Q: The target is a lyase protein from Archangiaceae, possibly one domain of it: MTLSAEKLLAIANNYWDSSKDFYLRQETSPRTERLQATWTRELENVERWWSFRDDLQHSLPGFELKLMGSTADAGFRLIAYPILCTQLPRYNWSIVGCISILAPVYTVYAVEYDHTDGKRSQFKAIFEPTRPGMDFPVRVISRKIEETFGFSAVPSDIARTPIPLFVESKEPPHTTLFDALFTSEPASIP

The starting binder is a nanobody, numbered sequentially along its chain: QVQLQESGGGLVQAGGSLRLSCAASGRTVSRLALGWFRQAPGKEREFVAAIAWSGGYTNYADSVKGRFTISRDNAKNTVYLQMNSLKPEDTAVYYCAASFNFLDPNEFDYWGQGTQVTVSS

A model of the two together, with the target as the first chain:
Amino acid sequence: MTLSAEKLLAIANNYWDSSKDFYLRQETSPRTERLQATWTRELENVERWWSFRDDLQHSLPGFELKLMGSTADAGFRLIAYPILCTQLPRYNWSIVGCISILAPVYTVYAVEYDHTDGKRSQFKAIFEPTRPGMDFPVRVISRKIEETFGFSAVPSDIARTPIPLFVESKEPPHTTLFDALFTSEPASIP
Amino acid sequence: QVQLQESGGGLVQAGGSLRLSCAASGRTVSRLALGWFRQAPGKEREFVAAIAWSGGYTNYADSVKGRFTISRDNAKNTVYLQMNSLKPEDTAVYYCAASFNFLDPNEFDYWGQGTQVTVSS
């Protein structure tokens, strides 16, 4: 499939509404039902996702992977946390691979955070993960997704395209293709 | 921030039924899976059941499968645990818990105060 903002929007438009009318009337829209049905199918085959996490884990020494699924999202997330063996980490980021359940696309981004008393806080999404040390996990995650699923990476400029859809708490003009195809809260990780 | 309030605990005879409720509030409740855990005296807390907030997907511990049913009411932001065919070994403090990750029942980040369930012979 040739990736374009127009083609991806046409896909997203099947799953998200262009108004709040159903929400305000406390009704489930046909688009919401389609999203829920898609999640139901994916969760019925969730063993494929655990198998992928385990396979990816073997290719990422120095990282611990978590598989994350929130049915408010439009994709599964693979979160690679750096492992520190001997010292308190000054690594303040994790790499996230997000694989859409709506279209054959993925994205890889980073989440930055602070460490306070052994807890992470102040989470911030970084959509161009180019800092030192990020290249290896970004490259491995991207290759494994492409090898396993045959999916295409969405370029950052396409992903950030504003769209006229309501996605969870996001609304136009702030809603983007990223929100609709992956997650409207990219910084929300464990 | 997420706040969880359990209710519905109490004393019930073996073979009886009880329904627990968990009301969730906060800015991100629509993104959270809700679940139930229990802890008997002298034992570690164990997973009971979880439900995805928006998708209706459920997961149960083997020890309660077929006897317990988790459900939700979106209008009230409330999750229920219907407990049928109760046994004395179900006696425990039951905790409502919430997670960003429905897929791993051991990764719950937010916890309620607990409600006591006592099943007598």

A: All structures and binding effects here are computed predictions, not measurements.

Q: What happens with p.Ala52Val in the binder's CDR2 and p.Glu107Asp in CDR3?

A: Predicted affinity is about the same, so the starting design remains the baseline. It has no reliable pose for comparing contacts. In the mutant, Val52 rests against target Leu43, while Asp107 finds no lasting partner.

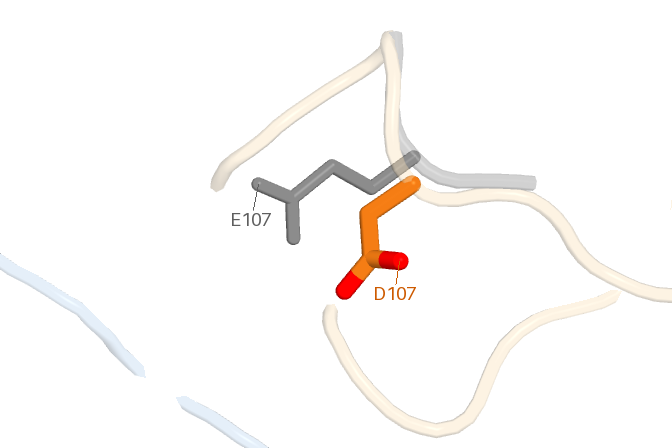
The p.Glu107Asp edit, with the old binder overlaid on the new pose, shows the old side chain in gray and the new in orange, with no target residue (otherwise blue) near enough to draw. In every panel, a dashed line is a polar contact in that particular model; the text goes by what most predictions agree on, which may be fewer bonds.

Q: What about p.Gly55Ile in CDR2?

A: This mutant is expected to be a far stronger binder and becomes the baseline. Where glycine has no side chain, isoleucine lies against target Gln36, Trp39 and Thr71, plausibly anchoring CDR2 between a helix and a loop.

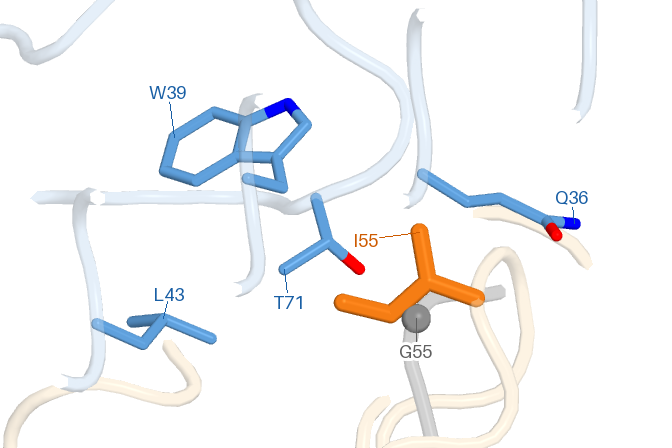
The p.Gly55Ile edit beside target Gln36, Trp39 and Thr71.

Q: And p.Arg31His in CDR1 with p.Glu107Gln?

A: Predicted affinity is far lower. His31 trades arginine's salt bridges with target Asp73 and Glu185 for hydrogen bonds to Asp73 and Ser184. Gln107 loses glutamate's salt bridge to target Lys66. Lost charge pairing at either site could be responsible.

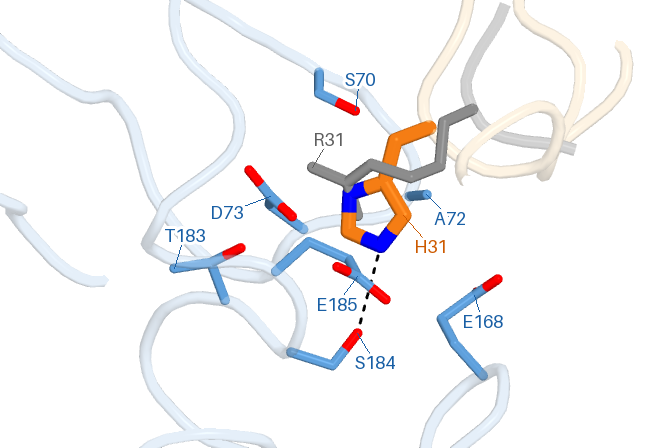
The p.Arg31His edit near target Asp73, Ser184 and Glu185.

Q: How does p.Arg31Lys fare?

A: It is predicted to bind more weakly than the baseline. Lys31 keeps the backbone hydrogen bond to target Ser70 and bonds to Ser184, but the salt bridges to Asp73 and Glu185 disappear. Positive charge alone seems insufficient; arginine's broad guanidinium group may span these acids better.

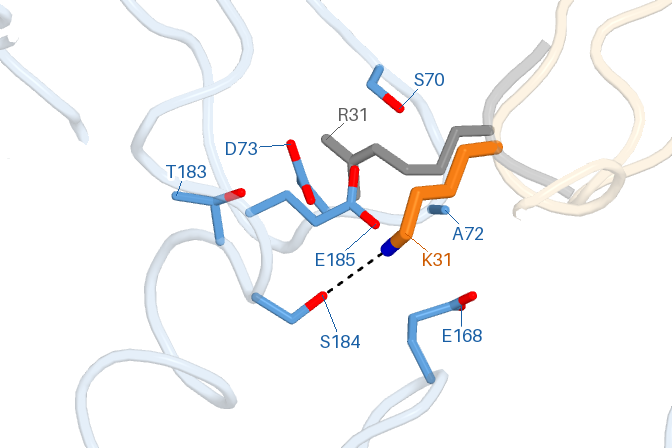
The p.Arg31Lys edit with target Ser70, Asp73, Ser184 and Glu185.

Q: What do p.Phe100Arg and p.Phe108Tyr do in CDR3?

A: Together they are predicted to be advantageous, and both enter the baseline. Phe100 only grazes target Met68, Gly69 and Ser70, whereas Arg100 hydrogen-bonds to Ser188. Binder position 108 makes no stable contact either way. Binder Arg31 gains a bond to target Ser184, while binder Thr28 loses its bond to Glu185. Arg100 looks the likelier contributor, but its effect is not isolated.

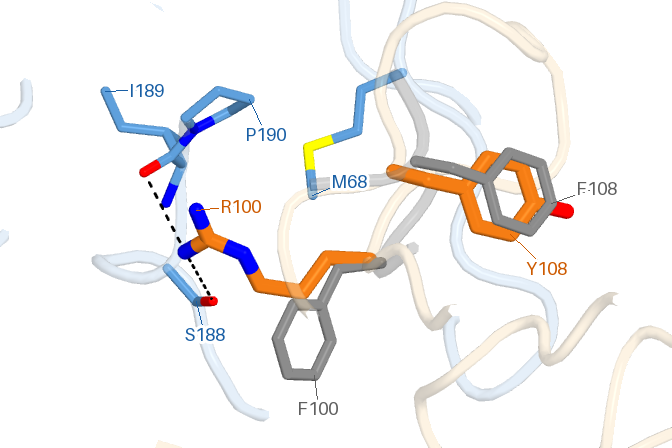
The p.Phe100Arg and p.Phe108Tyr edits with target Met68, Ser188 and Pro190.

Q: What comes of p.Leu103His, also in CDR3?

A: The mutant is expected to be a weaker binder. Leu103 nestles among target Trp50, Leu67, Met68, Gly69 and Phe76. Histidine hydrogen-bonds to Trp50 and the Leu67 backbone but gives up Met68, Gly69 and Phe76, and binder Phe102 loses its backbone bond to Gly69. Polar bonds apparently cannot replace leucine's fit in this largely hydrophobic patch.

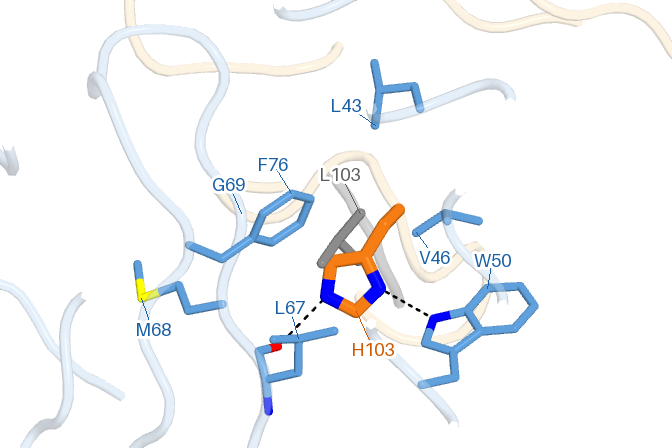
The p.Leu103His edit among target Trp50, Leu67 and Phe76.

Q: And p.Arg100Leu with p.Leu103Ser?

A: The pair is predicted to be damaging. Leu100 cannot keep the hydrogen bond to target Ser188. The small Ser103 bonds to target Trp50 and Leu67 and still touches Phe76, but loses Met68 and Gly69. Either edit could account for the decline.

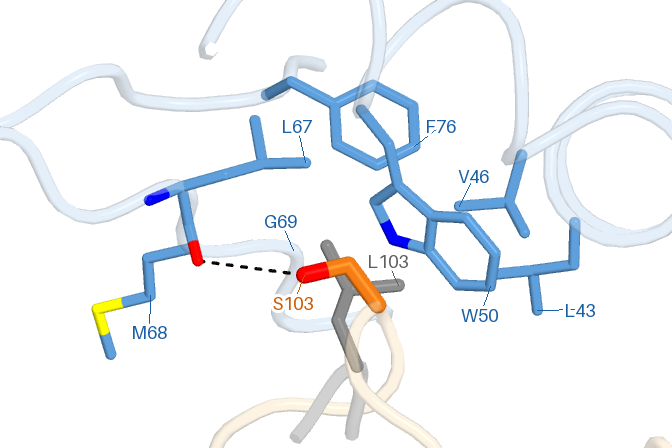
The p.Leu103Ser edit near target Trp50, Leu67 and Phe76.

Q: What does p.Leu103Gln do?

A: Predicted affinity is lower. Glutamine hydrogen-bonds to target Trp50 and the Leu67 backbone, yet retains only Leu67 of leucine's packing partners. This again suggests that nonpolar coverage matters more here than added hydrogen bonds.

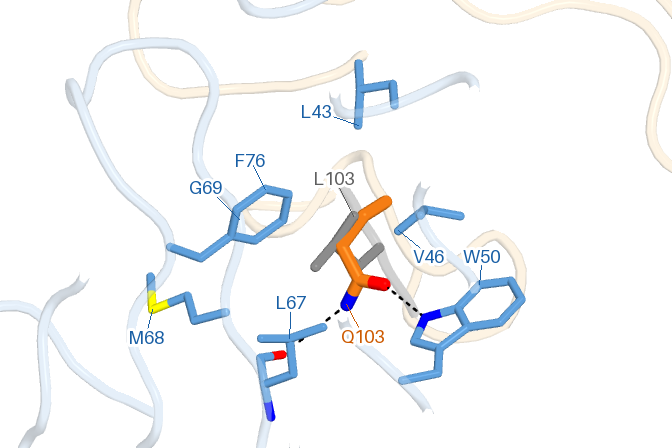
The p.Leu103Gln edit beside target Trp50, Leu67 and Met68.

Q: How about p.Arg31Trp with p.Ala52Asn?

A: This mutant is predicted to bind far more weakly. Trp31 bonds to target Glu168 but abandons the salt bridges to Asp73 and Glu185. Asn52 hydrogen-bonds to target Thr71, which alanine simply touches. Binder Ser54 and Ile55 also lose contacts, so the disruption seems to involve both CDR1 and CDR2.

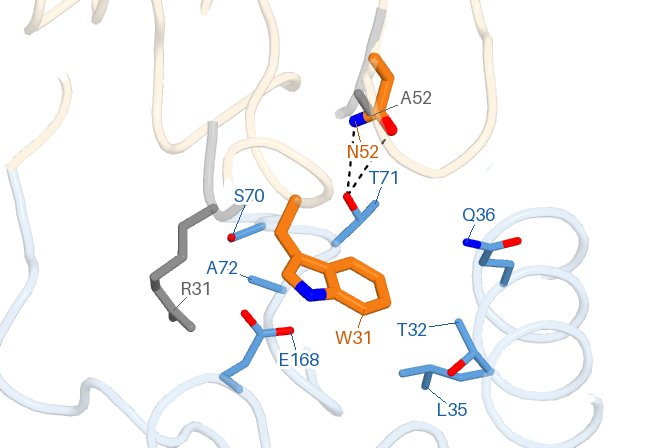
The p.Arg31Trp and p.Ala52Asn edits with target Thr71, Ala72 and Glu168.

Q: What if p.Arg31Trp comes with p.Phe102Val instead?

A: Predicted affinity is again far below the baseline's. Val102 preserves phenylalanine's contact with target Leu43 and its backbone bond to Gly69. Trp31 lies against target Leu35, Ala72 and Glu168, without arginine's salt bridges. That points toward the tryptophan, although neither mutant isolates it.

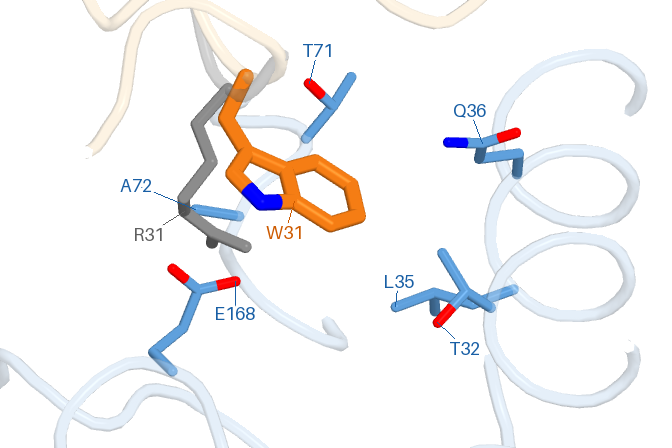
The p.Arg31Trp edit, with the old binder overlaid on the new pose, near target Leu35, Ala72 and Glu168.

Q: What is the effect of p.Ile55Pro?

A: It is predicted to be severely damaging. Proline merely brushes target Gln36 and loses Trp39 and Thr71, while binder Ala52 and Ser54 also let go of Thr71. Its compact ring probably covers less surface and distorts CDR2.

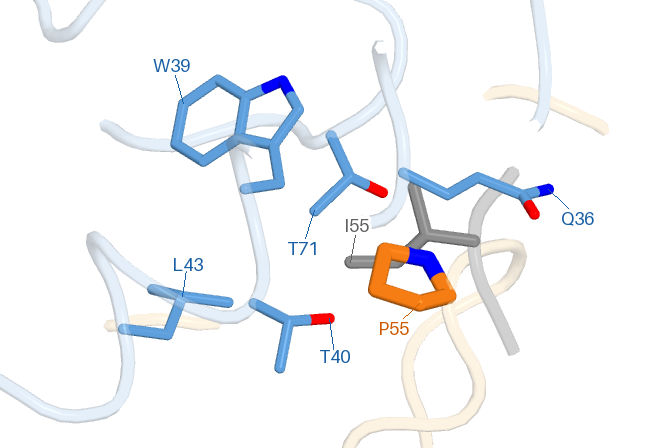
The p.Ile55Pro edit facing target Gln36, Trp39 and Thr71.

Q: And p.Glu107Asp on its own?

A: This mutant is predicted to bind more tightly and becomes the baseline. Both acids touch target Lys66 and form a salt bridge with it, so the contacts do not explain the gain. The shorter aspartate may sacrifice less flexibility on binding. Its earlier, neutral showing involves a different baseline and an accompanying edit.

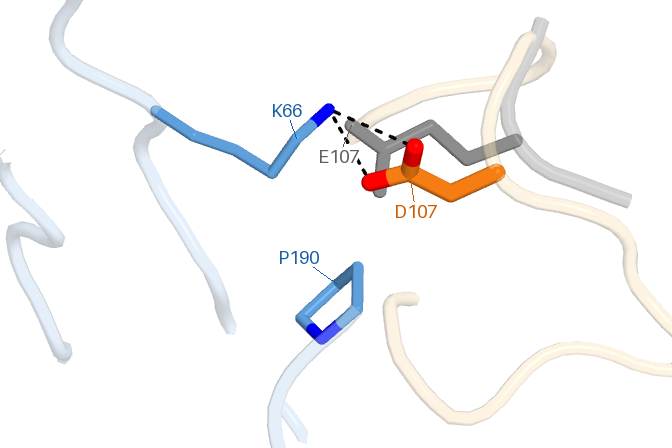
The p.Glu107Asp edit beside target Lys66 and Pro190.

Q: How does p.Tyr57Leu in CDR2 compare?

A: It is expected to be a weaker binder. Tyrosine covers Thr40 and Leu43 on the target helix, while leucine reaches only Leu43. Binder Ala52 and Ser54 lose contacts too, suggesting that the aromatic ring helps seat the loop.

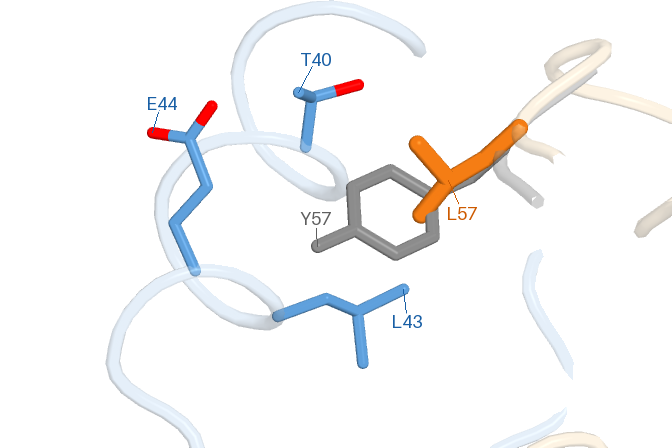
The p.Tyr57Leu edit alongside target Thr40, Leu43 and Glu44.

Q: What about p.Asp107Leu?

A: Predicted affinity is much lower. Leucine touches target Pro190 instead of pairing with Lys66. Elsewhere, binder Arg31 loses its bonds to target Ser70 and Asp73, and new salt bridges from binder Arg31 and Arg100 apparently fail to compensate. The Lys66 pairing may help hold the wider interface in place.

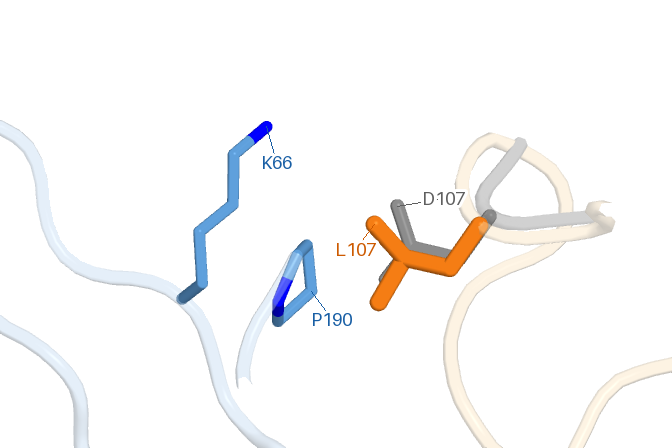
The p.Asp107Leu edit with target Lys66 and Pro190.

Q: What follows from p.Arg31Glu with p.Ile55Tyr?

A: The mutant is expected to be a far weaker binder. Glu31 loses arginine's network and puts negative charge near target Glu168, where repulsion is likely. Tyr55, despite its size, only skims target Gln36 and misses Trp39 and Thr71. Both edits plausibly contribute.

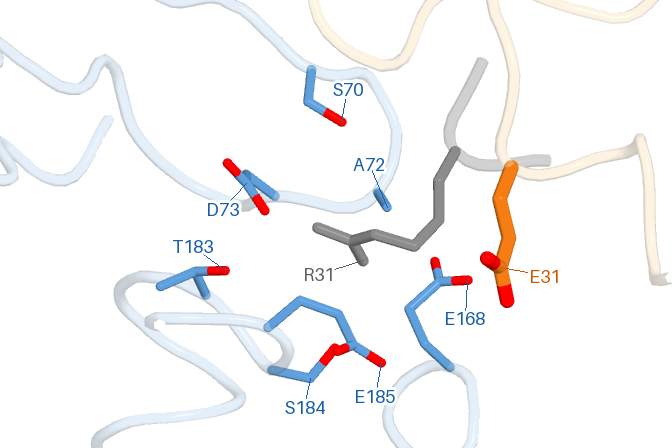
The p.Arg31Glu edit near target Asp73, Glu168 and Glu185.

Q: And p.Arg100Trp with p.Phe102Trp?

A: Together they are predicted to be highly damaging. Trp100 exchanges the hydrogen bond to target Ser188 for packing against Met68, Ser188 and Pro190. Trp102 still touches target Leu43, but the backbone bond to Gly69 moves from binder position 102 to 100. The bulky rings may shift CDR3 out of register.

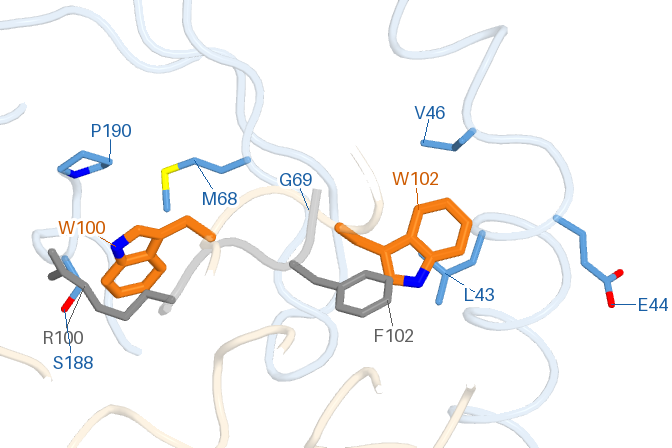
The p.Arg100Trp and p.Phe102Trp edits among target Leu43, Met68, Gly69 and Ser188.

Q: How do p.Ala52Val and p.Arg100Phe fare?

A: This mutant is predicted to bind much more weakly. Val52 makes only glancing contact with target Leu43 and Thr71, whereas alanine sits against Thr71. Phe100 loses the bond to target Ser188, and binder Arg31 loses its bonds to Ser70 and Asp73. The interface seems to shift, though neither edit can be singled out.

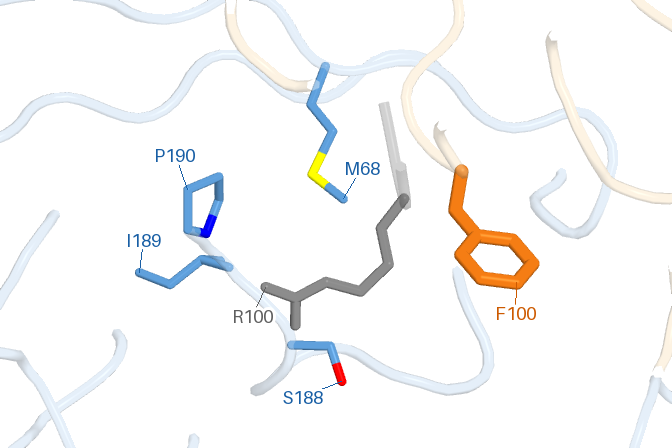
The p.Arg100Phe edit beside target Met68, Ser188 and Pro190.

Q: What about p.Arg31Lys with p.Arg100Phe?

A: Predicted affinity is lower. Lys31 lacks the salt bridges to target Asp73 and Glu185, and Phe100 lacks the bond to Ser188. Since p.Arg31Lys alone is predicted to damage an earlier baseline, the share of position 100 remains unclear.

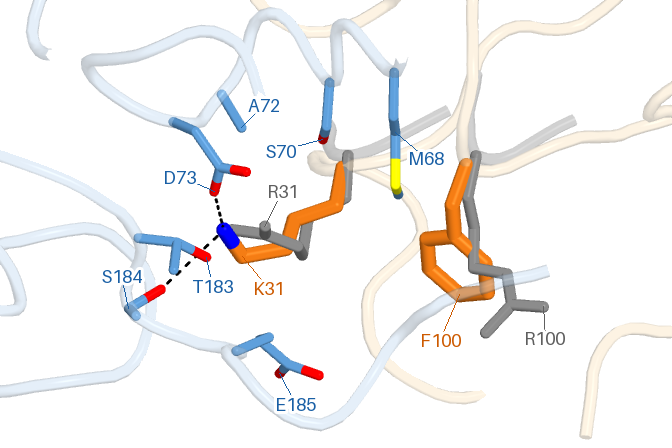
The p.Arg31Lys and p.Arg100Phe edits with target Met68, Asp73 and Glu185.

Q: Which design comes out best overall?

A: The one carrying p.Gly55Ile, p.Phe100Arg, p.Glu107Asp and p.Phe108Tyr. It has a confidently modelled interface and is predicted to bind far more tightly than the start: QVQLQESGGGLVQAGGSLRLSCAASGRTVSRLALGWFRQAPGKEREFVAAIAWSIGYTNYADSVKGRFTISRDNAKNTVYLQMNSLKPEDTAVYYCAASRNFLDPNDYDYWGQGTQVTVSS

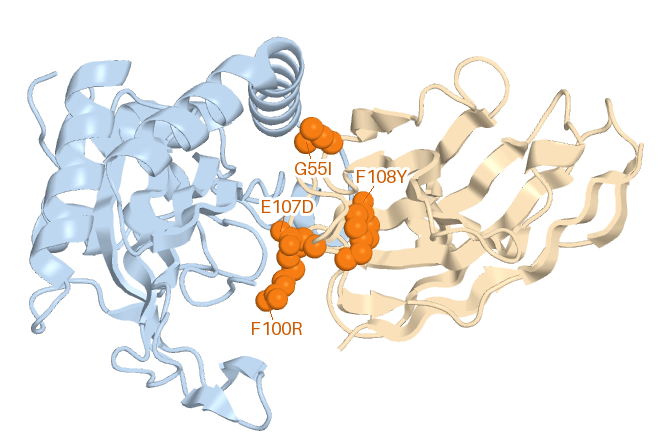
The final complex, with the target pale blue, the binder pale orange and side chains that differ from the start as orange spheres.

Q: What does this target want from a binder?

A: The predictions favor nonpolar packing supported by matched charges. In CDR1, they favor Arg31, pairing with target Asp73 and Glu185. In CDR2, they favor branched, hydrophobic Ile55 and aromatic Tyr57 against the target helix, with small Ala52 and Ser54 beside target Thr71.

In CDR3, they favor Leu103 in the patch around target Leu67 and Phe76, and an acid at 107, preferably aspartate, joining binder Asp104 at target Lys66. Binder Asn101 and Phe102 hydrogen-bond to the target backbone, while Arg100 reaches target Ser188, though its individual benefit is less certain.

They disfavor lysine at binder position 31, proline at 55, leucine at 57 or 107, and polar side chains at 103. Histidine, tryptophan or glutamate at 31, tyrosine at 55 and tryptophans at 100 and 102 also look unfavorable, but that evidence comes only from combined edits.